# Nanobody substitutions against a DUF3253 protein

The starting design was a nanobody (VHH) modelled against a DUF3253 domain-containing protein from Sphingomonadaceae. All structures and binding effects were predicted by computer, not measured.

Target sequence: MTDAKAAILSLLAQRAPDATICPSEVARTIAADWRAEMPVVHAAIDALVGDGLVRLSWKGRPMATRSGPYRIGHPIDR

Starting binder: QVQLQESGGGLVQPGGSLRLSCAASGSSSDNSVMGWYRQAPGKQREPVAISLLRGGTRYAEPVKGRFTISRDNAQNKVYLQMNSLKPEDTAVYYCWLFDISTLEQSWGQGTQVTVSS

A model of the two together, with the target as the first chain:
């Protein structure tokens, strides 16, 4: 079973520095039934935000706590 | 298992410099995102500088122009050169690493940096 935190960090590490990813991309790397994995992905994101390891945004605007739709990026902006 | 050992912290006067080192074992820095984080008393741990997988760097706004992250992949080390230190830089500094080949992350035990006159 692939750890959701590891999947998130791996996807970010392999994308362009300013790229963001969406939570469904993460879920798809973990399981074929990716919709069932979404709660696990959301929980992993909340933990990573709390550790300062990722940053959330939506439509280019930063988001301090997960609320509604979001994208995931590196913890430090350009 | 990836193990990280920080060194180079200490007591320094405002305006001084320090160079932190982090030695990694059980990992290849060629396959890793590496970074420095800090935690001041009563505050949450925050990112300071990140060295990305393919050579880019990112710096938190309060340290831009004063701190430089670098790595030595041959020795599996990452460094943080800290210049023009200020009292607000006082914190425990942690090395962090994520190895994309093993999918493991690791934190060091931290090294204290104290900037005081």
């Amino acid at each position: 079973m692939t750890d959701a935190k590891a999947a998130i960090l791996s996807l970010l590490a392999q994308r362009a520095p300013d790229a963001t990813i969406c939570p469904s991309e993460v879920a798809r790397t973990i399981a074929a039934d990716w919709r069932a994995e979404m709660p696990v992905v959301h929980a992993a994101i909340d933990a990573l935000v709390g550790d300062g390891l990722v940053r959330l945004s939506w439509k280019g605007r930063p988001m301090a706590t997960r609320s509604g739709p979001y994208r995931i990026g590196h913890p430090i902006d350009r | 298992q990836v193990q990280l050992q920080e060194s180079g912290g200490g007591l320094v006067q405002p305006g001084g410099s320090l160079r932190l080192s982090c030695a990694a074992s059980g990992s290849s820095s060629d396959n890793s995102v590496m970074g420095w984080y800090r935690q001041a008393p009563g505050k949450q741990r925050e990112p300071v500088a990140i060295s990305l997988l393919r050579g880019g760097t990112r710096y938190a706004e309060p340290v831009k122009g004063r701190f430089t992250i670098s790595r030595d992949n041959a020795q599996n080390k990452v460094y943080l050169q800290m210049n023009s230190l200020k009292p607000e830089d006082t914190a425990v500094y942690y090395c962090w690493l994520f190895d994309i080949s093993t999918l493991e992350q690791s934190w060091g035990q931290g090294t204290q940096v104290t900037v005081s006159s």

Numbering is sequential along each chain, not by an antibody scheme.

The binder covered a helix and nearby loops. Its V33 lay against target A13, while W96, F98, I100 and Q105 in CDR3 together covered target A6, L9, S10 and Q14. Binder Y37, W96 and W107 surrounded target L53. Framework P47 and the CDR2 residues I50, L52 and R58 met the target's loops at P17, D18 and H74 to I76.

## I50S

The I50S variant reduced predicted binding sharply relative to the starting design. Isoleucine in CDR2 had rested against target P75 and I76, and with serine the binder could not be placed reliably. A small hydroxyl side chain probably left this nonpolar patch poorly covered.

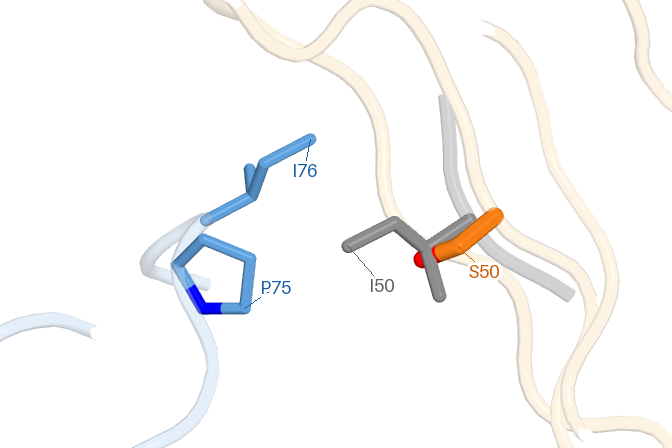
I50S laid onto the earlier pose near target P75 and I76, with the old side chain gray, the new one orange and target residues blue. Dashes in these pictures mark polar contacts in a single prediction; the description keeps to bonds found in a majority of the models.

## L53I

With L53I installed, the binder was predicted to be inferior. The binder's L53, in CDR2, only grazed target A13, as did isoleucine. Binder Y37 gained a hydrogen bond to the target's G52 backbone, so the contacts did not explain the decline.

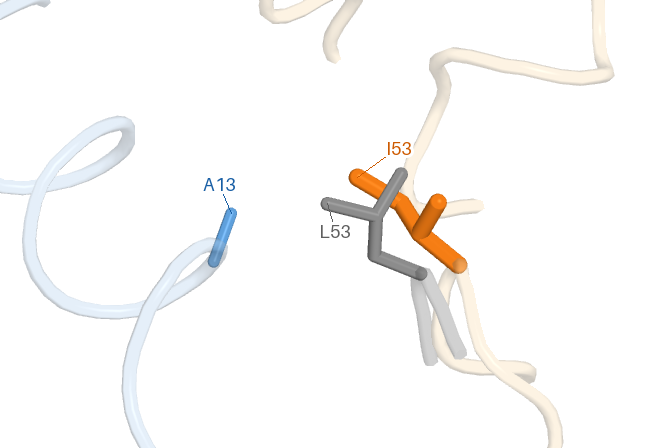
Binder substitution L53I, shown with target A13.

## R58L

R58L was expected to improve binding. Arginine in CDR2 had formed a salt bridge with target D18 and touched I76, but it also sat near the positive charge of target R78. Leucine gave up the salt bridge and lay against target H74 and I76. Relief of repulsion and a better nonpolar fit plausibly outweighed the lost ion pair. This variant became the running best.

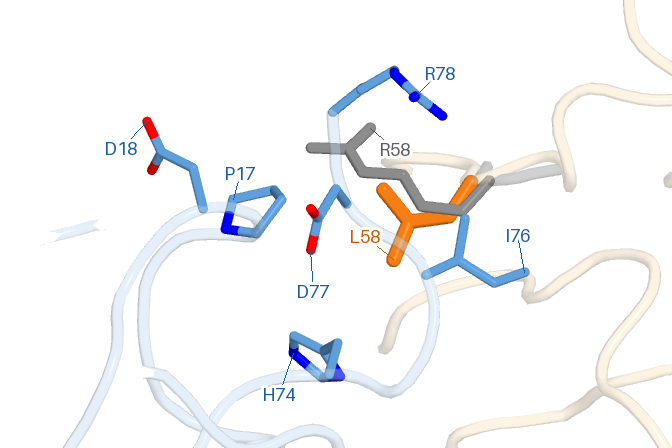
R58L among target P17, D18, H74 and I76 to R78.

## F98P

The F98P change seemed, in the model, to hurt badly. Phenylalanine in CDR3 had spanned target A6, L9 and S10, and the proline variant had no dependable docking position. Losing the broad ring over the helix was a likely cause, and proline may also have distorted the loop.

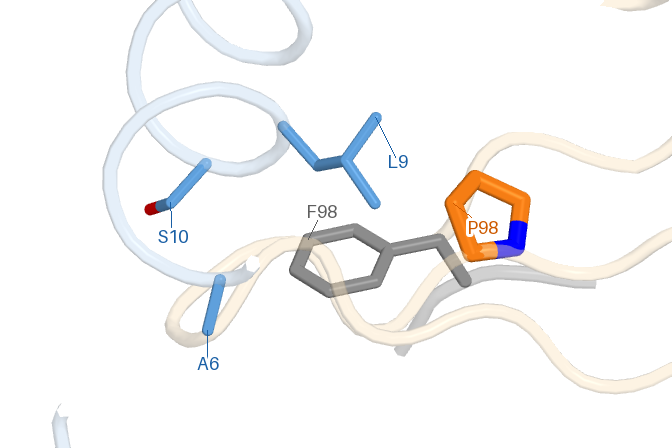
F98P laid onto the earlier pose beside target A6, L9 and S10.

## V33Y

The V33Y variant was predicted to bind far less strongly than the running best. Valine in CDR1 had sat against target A13, whereas tyrosine left the binding arrangement uncertain. A compact side chain may have suited this close approach to the helix better than a large ring.

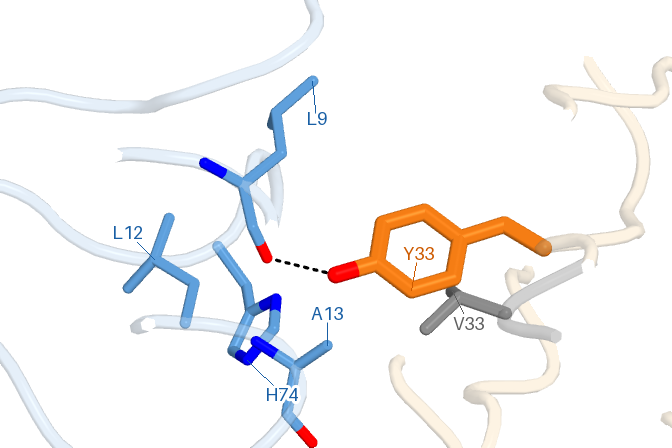
V33Y with target L9, L12, A13 and H74.

## L58W

L58W greatly reduced predicted binding. Leucine had fitted against target H74 and I76, but no trustworthy complex emerged with tryptophan. The rigid indole was perhaps too bulky to lie along this loop.

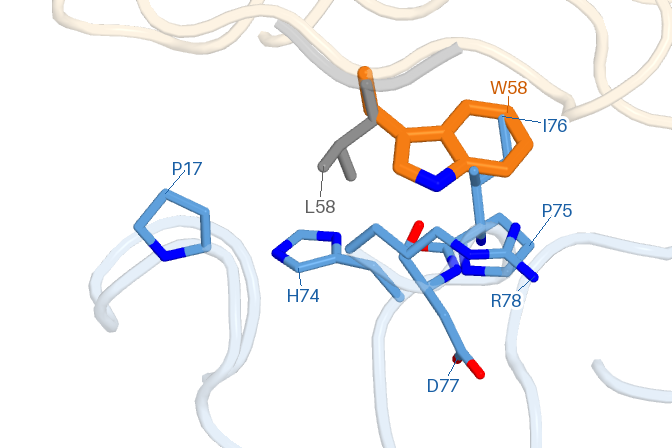
L58W laid onto the earlier pose near target P17 and H74 to R78.

## Y59F+I100L+Q105L

With Y59F+I100L+Q105L installed, the binder was predicted to be superior. In CDR2, Y59 had only brushed target I76, while F59 formed a backbone-to-backbone hydrogen bond with target D77. In CDR3, position 100 went from marginal to firm contact with target A13, and position 105 exchanged faint contacts with target L9 and L53 for packing against M1.

Binder Y37 also gained packing and a hydrogen bond at target G52, and binder K64 bonded to the target's R78 backbone. Closer nonpolar contact and the added hydrogen bonds may both have helped, but no single substitution could be credited. All three were carried forward.

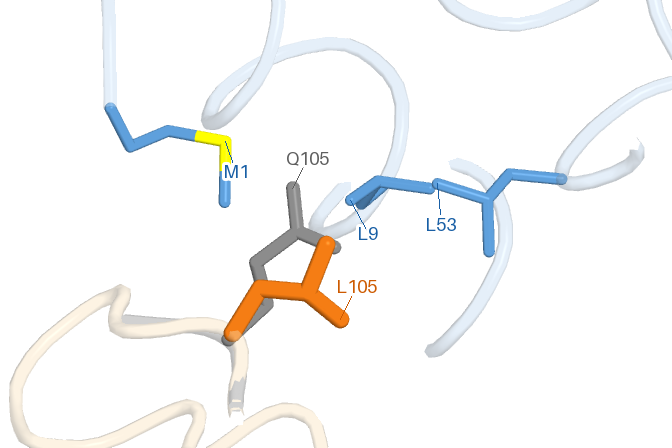
Q105L with target M1, L9 and L53.

## L52S

L52S was expected to weaken binding considerably. Leucine in CDR2 had covered target P17, while serine held no lasting contact. Binder L58 now reached P17 and L100 reached target S10, but these gains apparently could not replace a nonpolar side chain at 52.

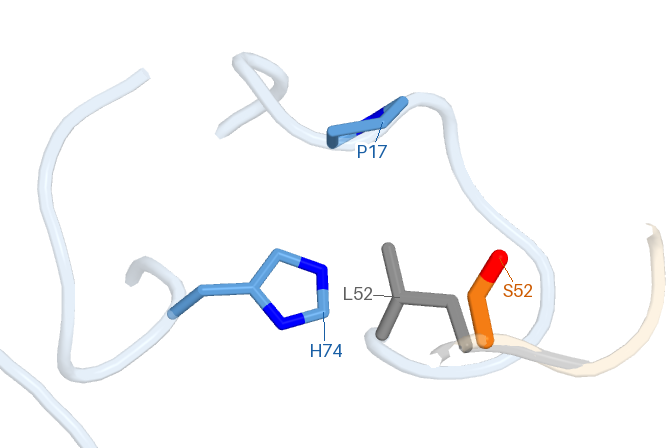
L52S near target P17 and H74.

## F98L

The F98L change appeared to do great harm to predicted binding. In the running best, F98 lay across target M1, L9 and S10, and with leucine the model found no convincing placement. Together with the proline result, this suggested that the site needed the ring's broad, flat surface, beyond hydrophobicity alone.

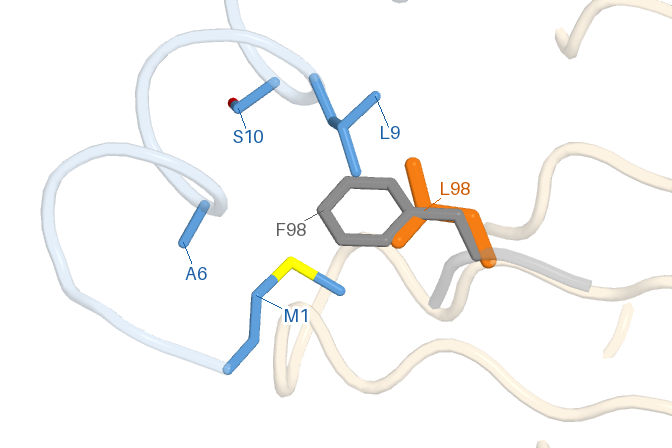
F98L with target M1, A6, L9 and S10.

## D30R+L52S+T102S

The D30R+L52S+T102S variant was computed to bind much more weakly than the running best. Positions 30 in CDR1 and 102 in CDR3 had no persistent target contact before or after. Serine at 52 again lost target P17, which binder L58 picked up. L52S alone had been costly enough to account for the result, leaving the other two substitutions unresolved.

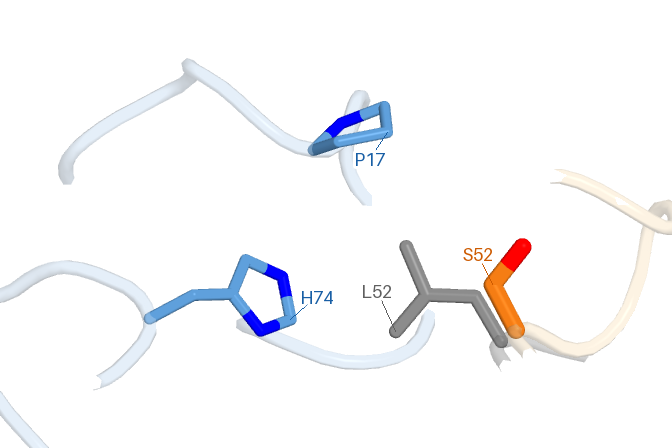
The L52S substitution of this variant, with target P17 and H74.

## V33Y with L58, F59, L100 and L105

On this background, V33Y lowered predicted binding. Tyrosine kept valine's contact with target A13 and added packing and a hydrogen bond at target H74. Binder L58, F98 and L100 gained contacts with target P17, A6 and Q14 respectively, but binder K64 lost its bond to the R78 backbone. Accommodating the ring may have shifted the binder, and the extra contacts did not amount to a better design.

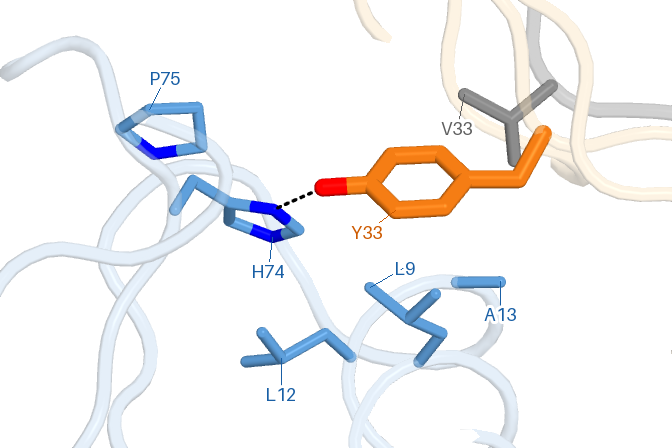
V33Y among target L9, L12, A13, H74 and P75.

## F59W

With F59W installed, the model indicated a better binder. Both residues made the same backbone-to-backbone hydrogen bond with target D77, so the contacts did not explain the gain. The larger ring might have steadied this stretch of CDR2. W59 joined the running best.

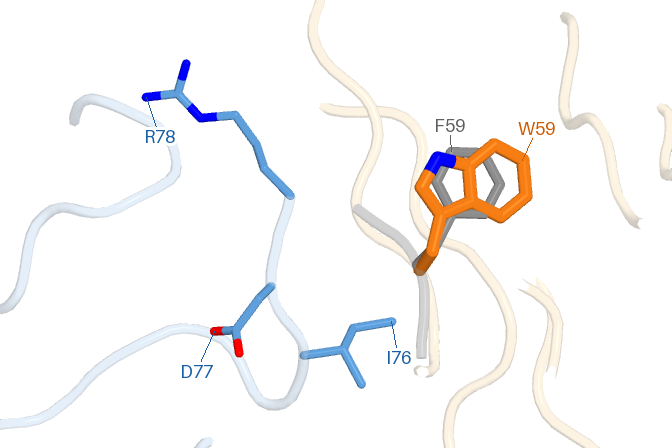
F59W beside target I76, D77 and R78.

## L58R

L58R was expected to weaken binding severely. Leucine by now touched target H74, I76, D77 and R78, and restoring arginine left the complex poorly defined. Repulsion from target R78 was again a plausible cause, although it was unclear why the starting design had tolerated arginine better.

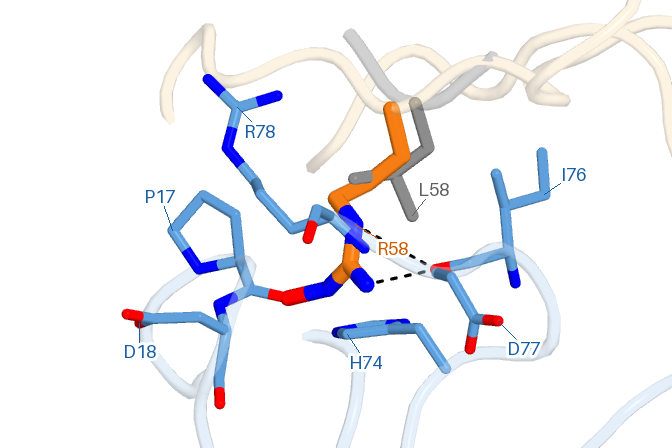
L58R with target P17, D18, H74 and I76 to R78.

## L58Y+L100N+L103M

The L58Y+L100N+L103M change seemed to hurt heavily in the prediction. Binder L58 had lain along the target's H74 to R78 loop, while L100 and L103 in CDR3 touched target A13 and A6. The variant could not be docked with any certainty. Bulk at 58, polarity at 100 or flexibility at 103 could each have contributed.

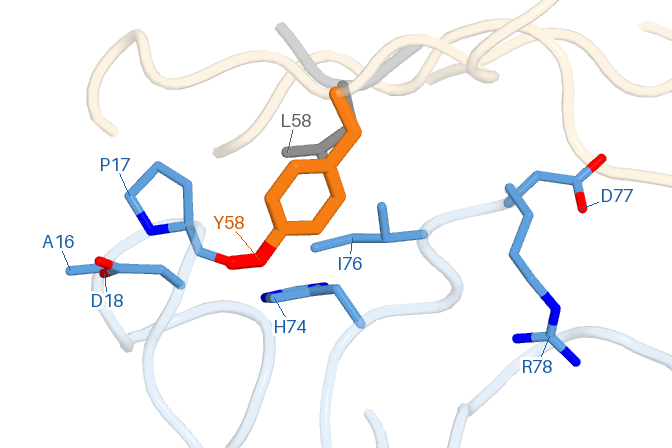
L58Y near target A16 to D18, H74 and I76 to R78.

## I50W+L52Q+L105D

The I50W+L52Q+L105D variant was predicted to bind far less strongly than the running best. The replaced residues had covered target P75 and I76, P17, and M1 respectively, and no reliable arrangement remained. A bulky ring, a polar amide and a negative charge each looked ill-suited to these nonpolar contacts, but their effects could not be separated.

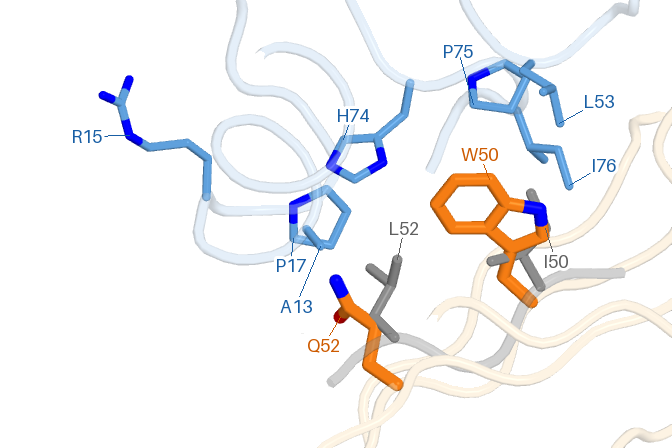
I50W and L52Q among target A13, R15, P17, L53 and H74 to I76.

## L100R

L100R cut predicted binding substantially. Leucine had touched only target A13, whereas arginine lay along S10, A13 and Q14 and hydrogen-bonded to S10 and Q14. Binder L53 and L58 also gained contacts with target A13 and P17. However, L58 lost target D77, and W59 lost its backbone bond to that residue. The new polar contacts may have come at the cost of pulling CDR2 out of position.

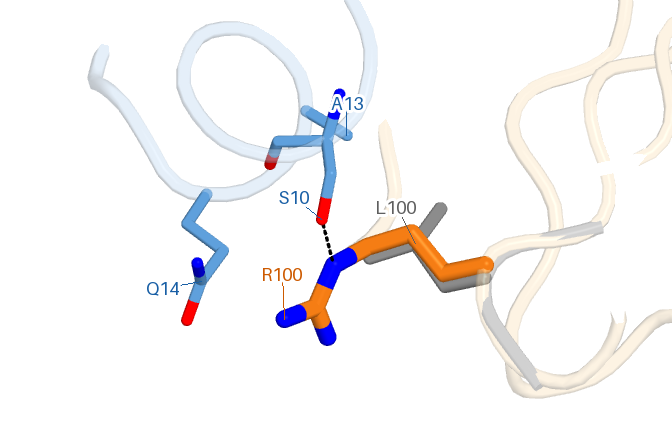
L100R with target S10, A13 and Q14.

## L103K

With L103K installed, the binder was predicted to be markedly inferior. Leucine had rested on target A6, while lysine only skimmed target T29. Binder Y37 lost its packing against target G52, and binder L58 no longer touched R78. A charged side chain probably made a poor partner for alanine's methyl group, and the effect appeared to spread across the interface.

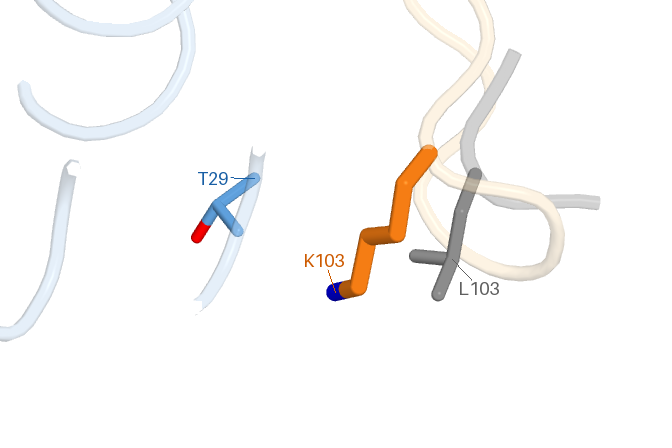
L103K near target T29, with the old binder laid onto the new pose.

## L58H

L58H was expected to weaken binding greatly. Leucine's fit against target H74 and I76 to R78 gave way to an uncertain placement of the binder. Histidine is close to leucine in size, so its polarity or flat shape was a likelier problem than bulk.

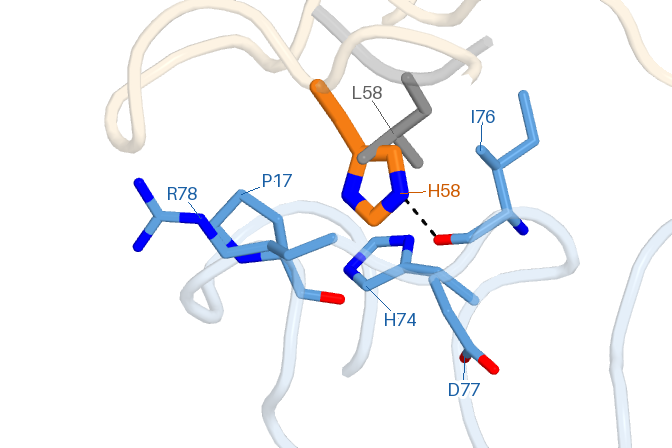
L58H with target P17, H74 and I76 to R78.

## L58N

The L58N change seemed to damage predicted binding badly. Leucine had nestled against the target's H74 to R78 loop, and asparagine yielded no credible complex. Asparagine branches like leucine but ends in a polar amide, suggesting that nonpolar character mattered here as well as shape.

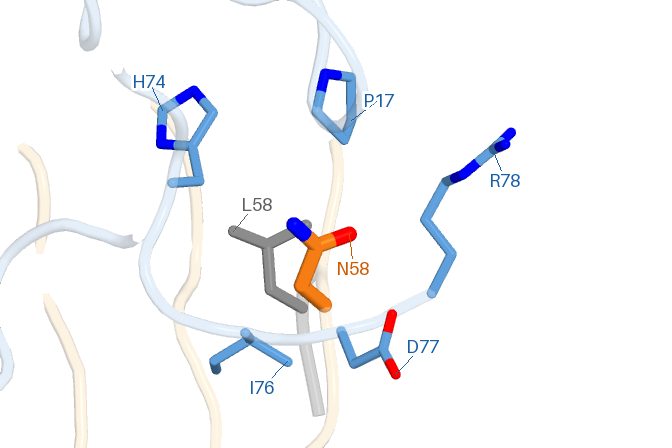
L58N beside target P17, H74 and I76 to R78.

## The best design and what the target favored

The best design carried R58L+Y59W+I100L+Q105L. It was predicted to bind far better than the start, and its interface was modelled with confidence.

Final binder: QVQLQESGGGLVQPGGSLRLSCAASGSSSDNSVMGWYRQAPGKQREPVAISLLRGGTLWAEPVKGRFTISRDNAQNKVYLQMNSLKPEDTAVYYCWLFDLSTLELSWGQGTQVTVSS

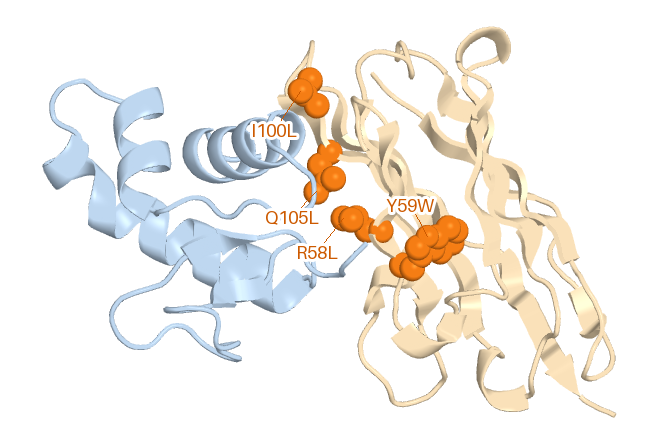
The whole final complex, with the target pale blue, the binder pale orange and side chains that differ from the start as orange spheres.

Along the target's loops, the predictions favored aliphatic binder residues: I50 against P75 and I76, L52 against P17, and L58 against H74 and I76 to R78. Leucine outperformed every charged, polar or aromatic residue tried at 58. Tryptophan was preferred to phenylalanine at 59, whose backbone bonded to target D77.

On the helix, they favored an aromatic F98 over target L9 and S10, compact V33 and nonpolar L100 at A13, and L103 at A6. Binder L105 covered target M1, though its benefit was never isolated. Binder Y37, W96 and W107 enclosed target L53 but were never varied.

The predictions argued against serine at 50 or 52, losing the ring at 98, added bulk at 33 or 58, and positive charge at 58, 100 or 103. Overall, they favored well-fitted nonpolar side chains, with hydrogen bonds to the target's backbone at G52, D77 and R78, over extra polar side-chain contacts.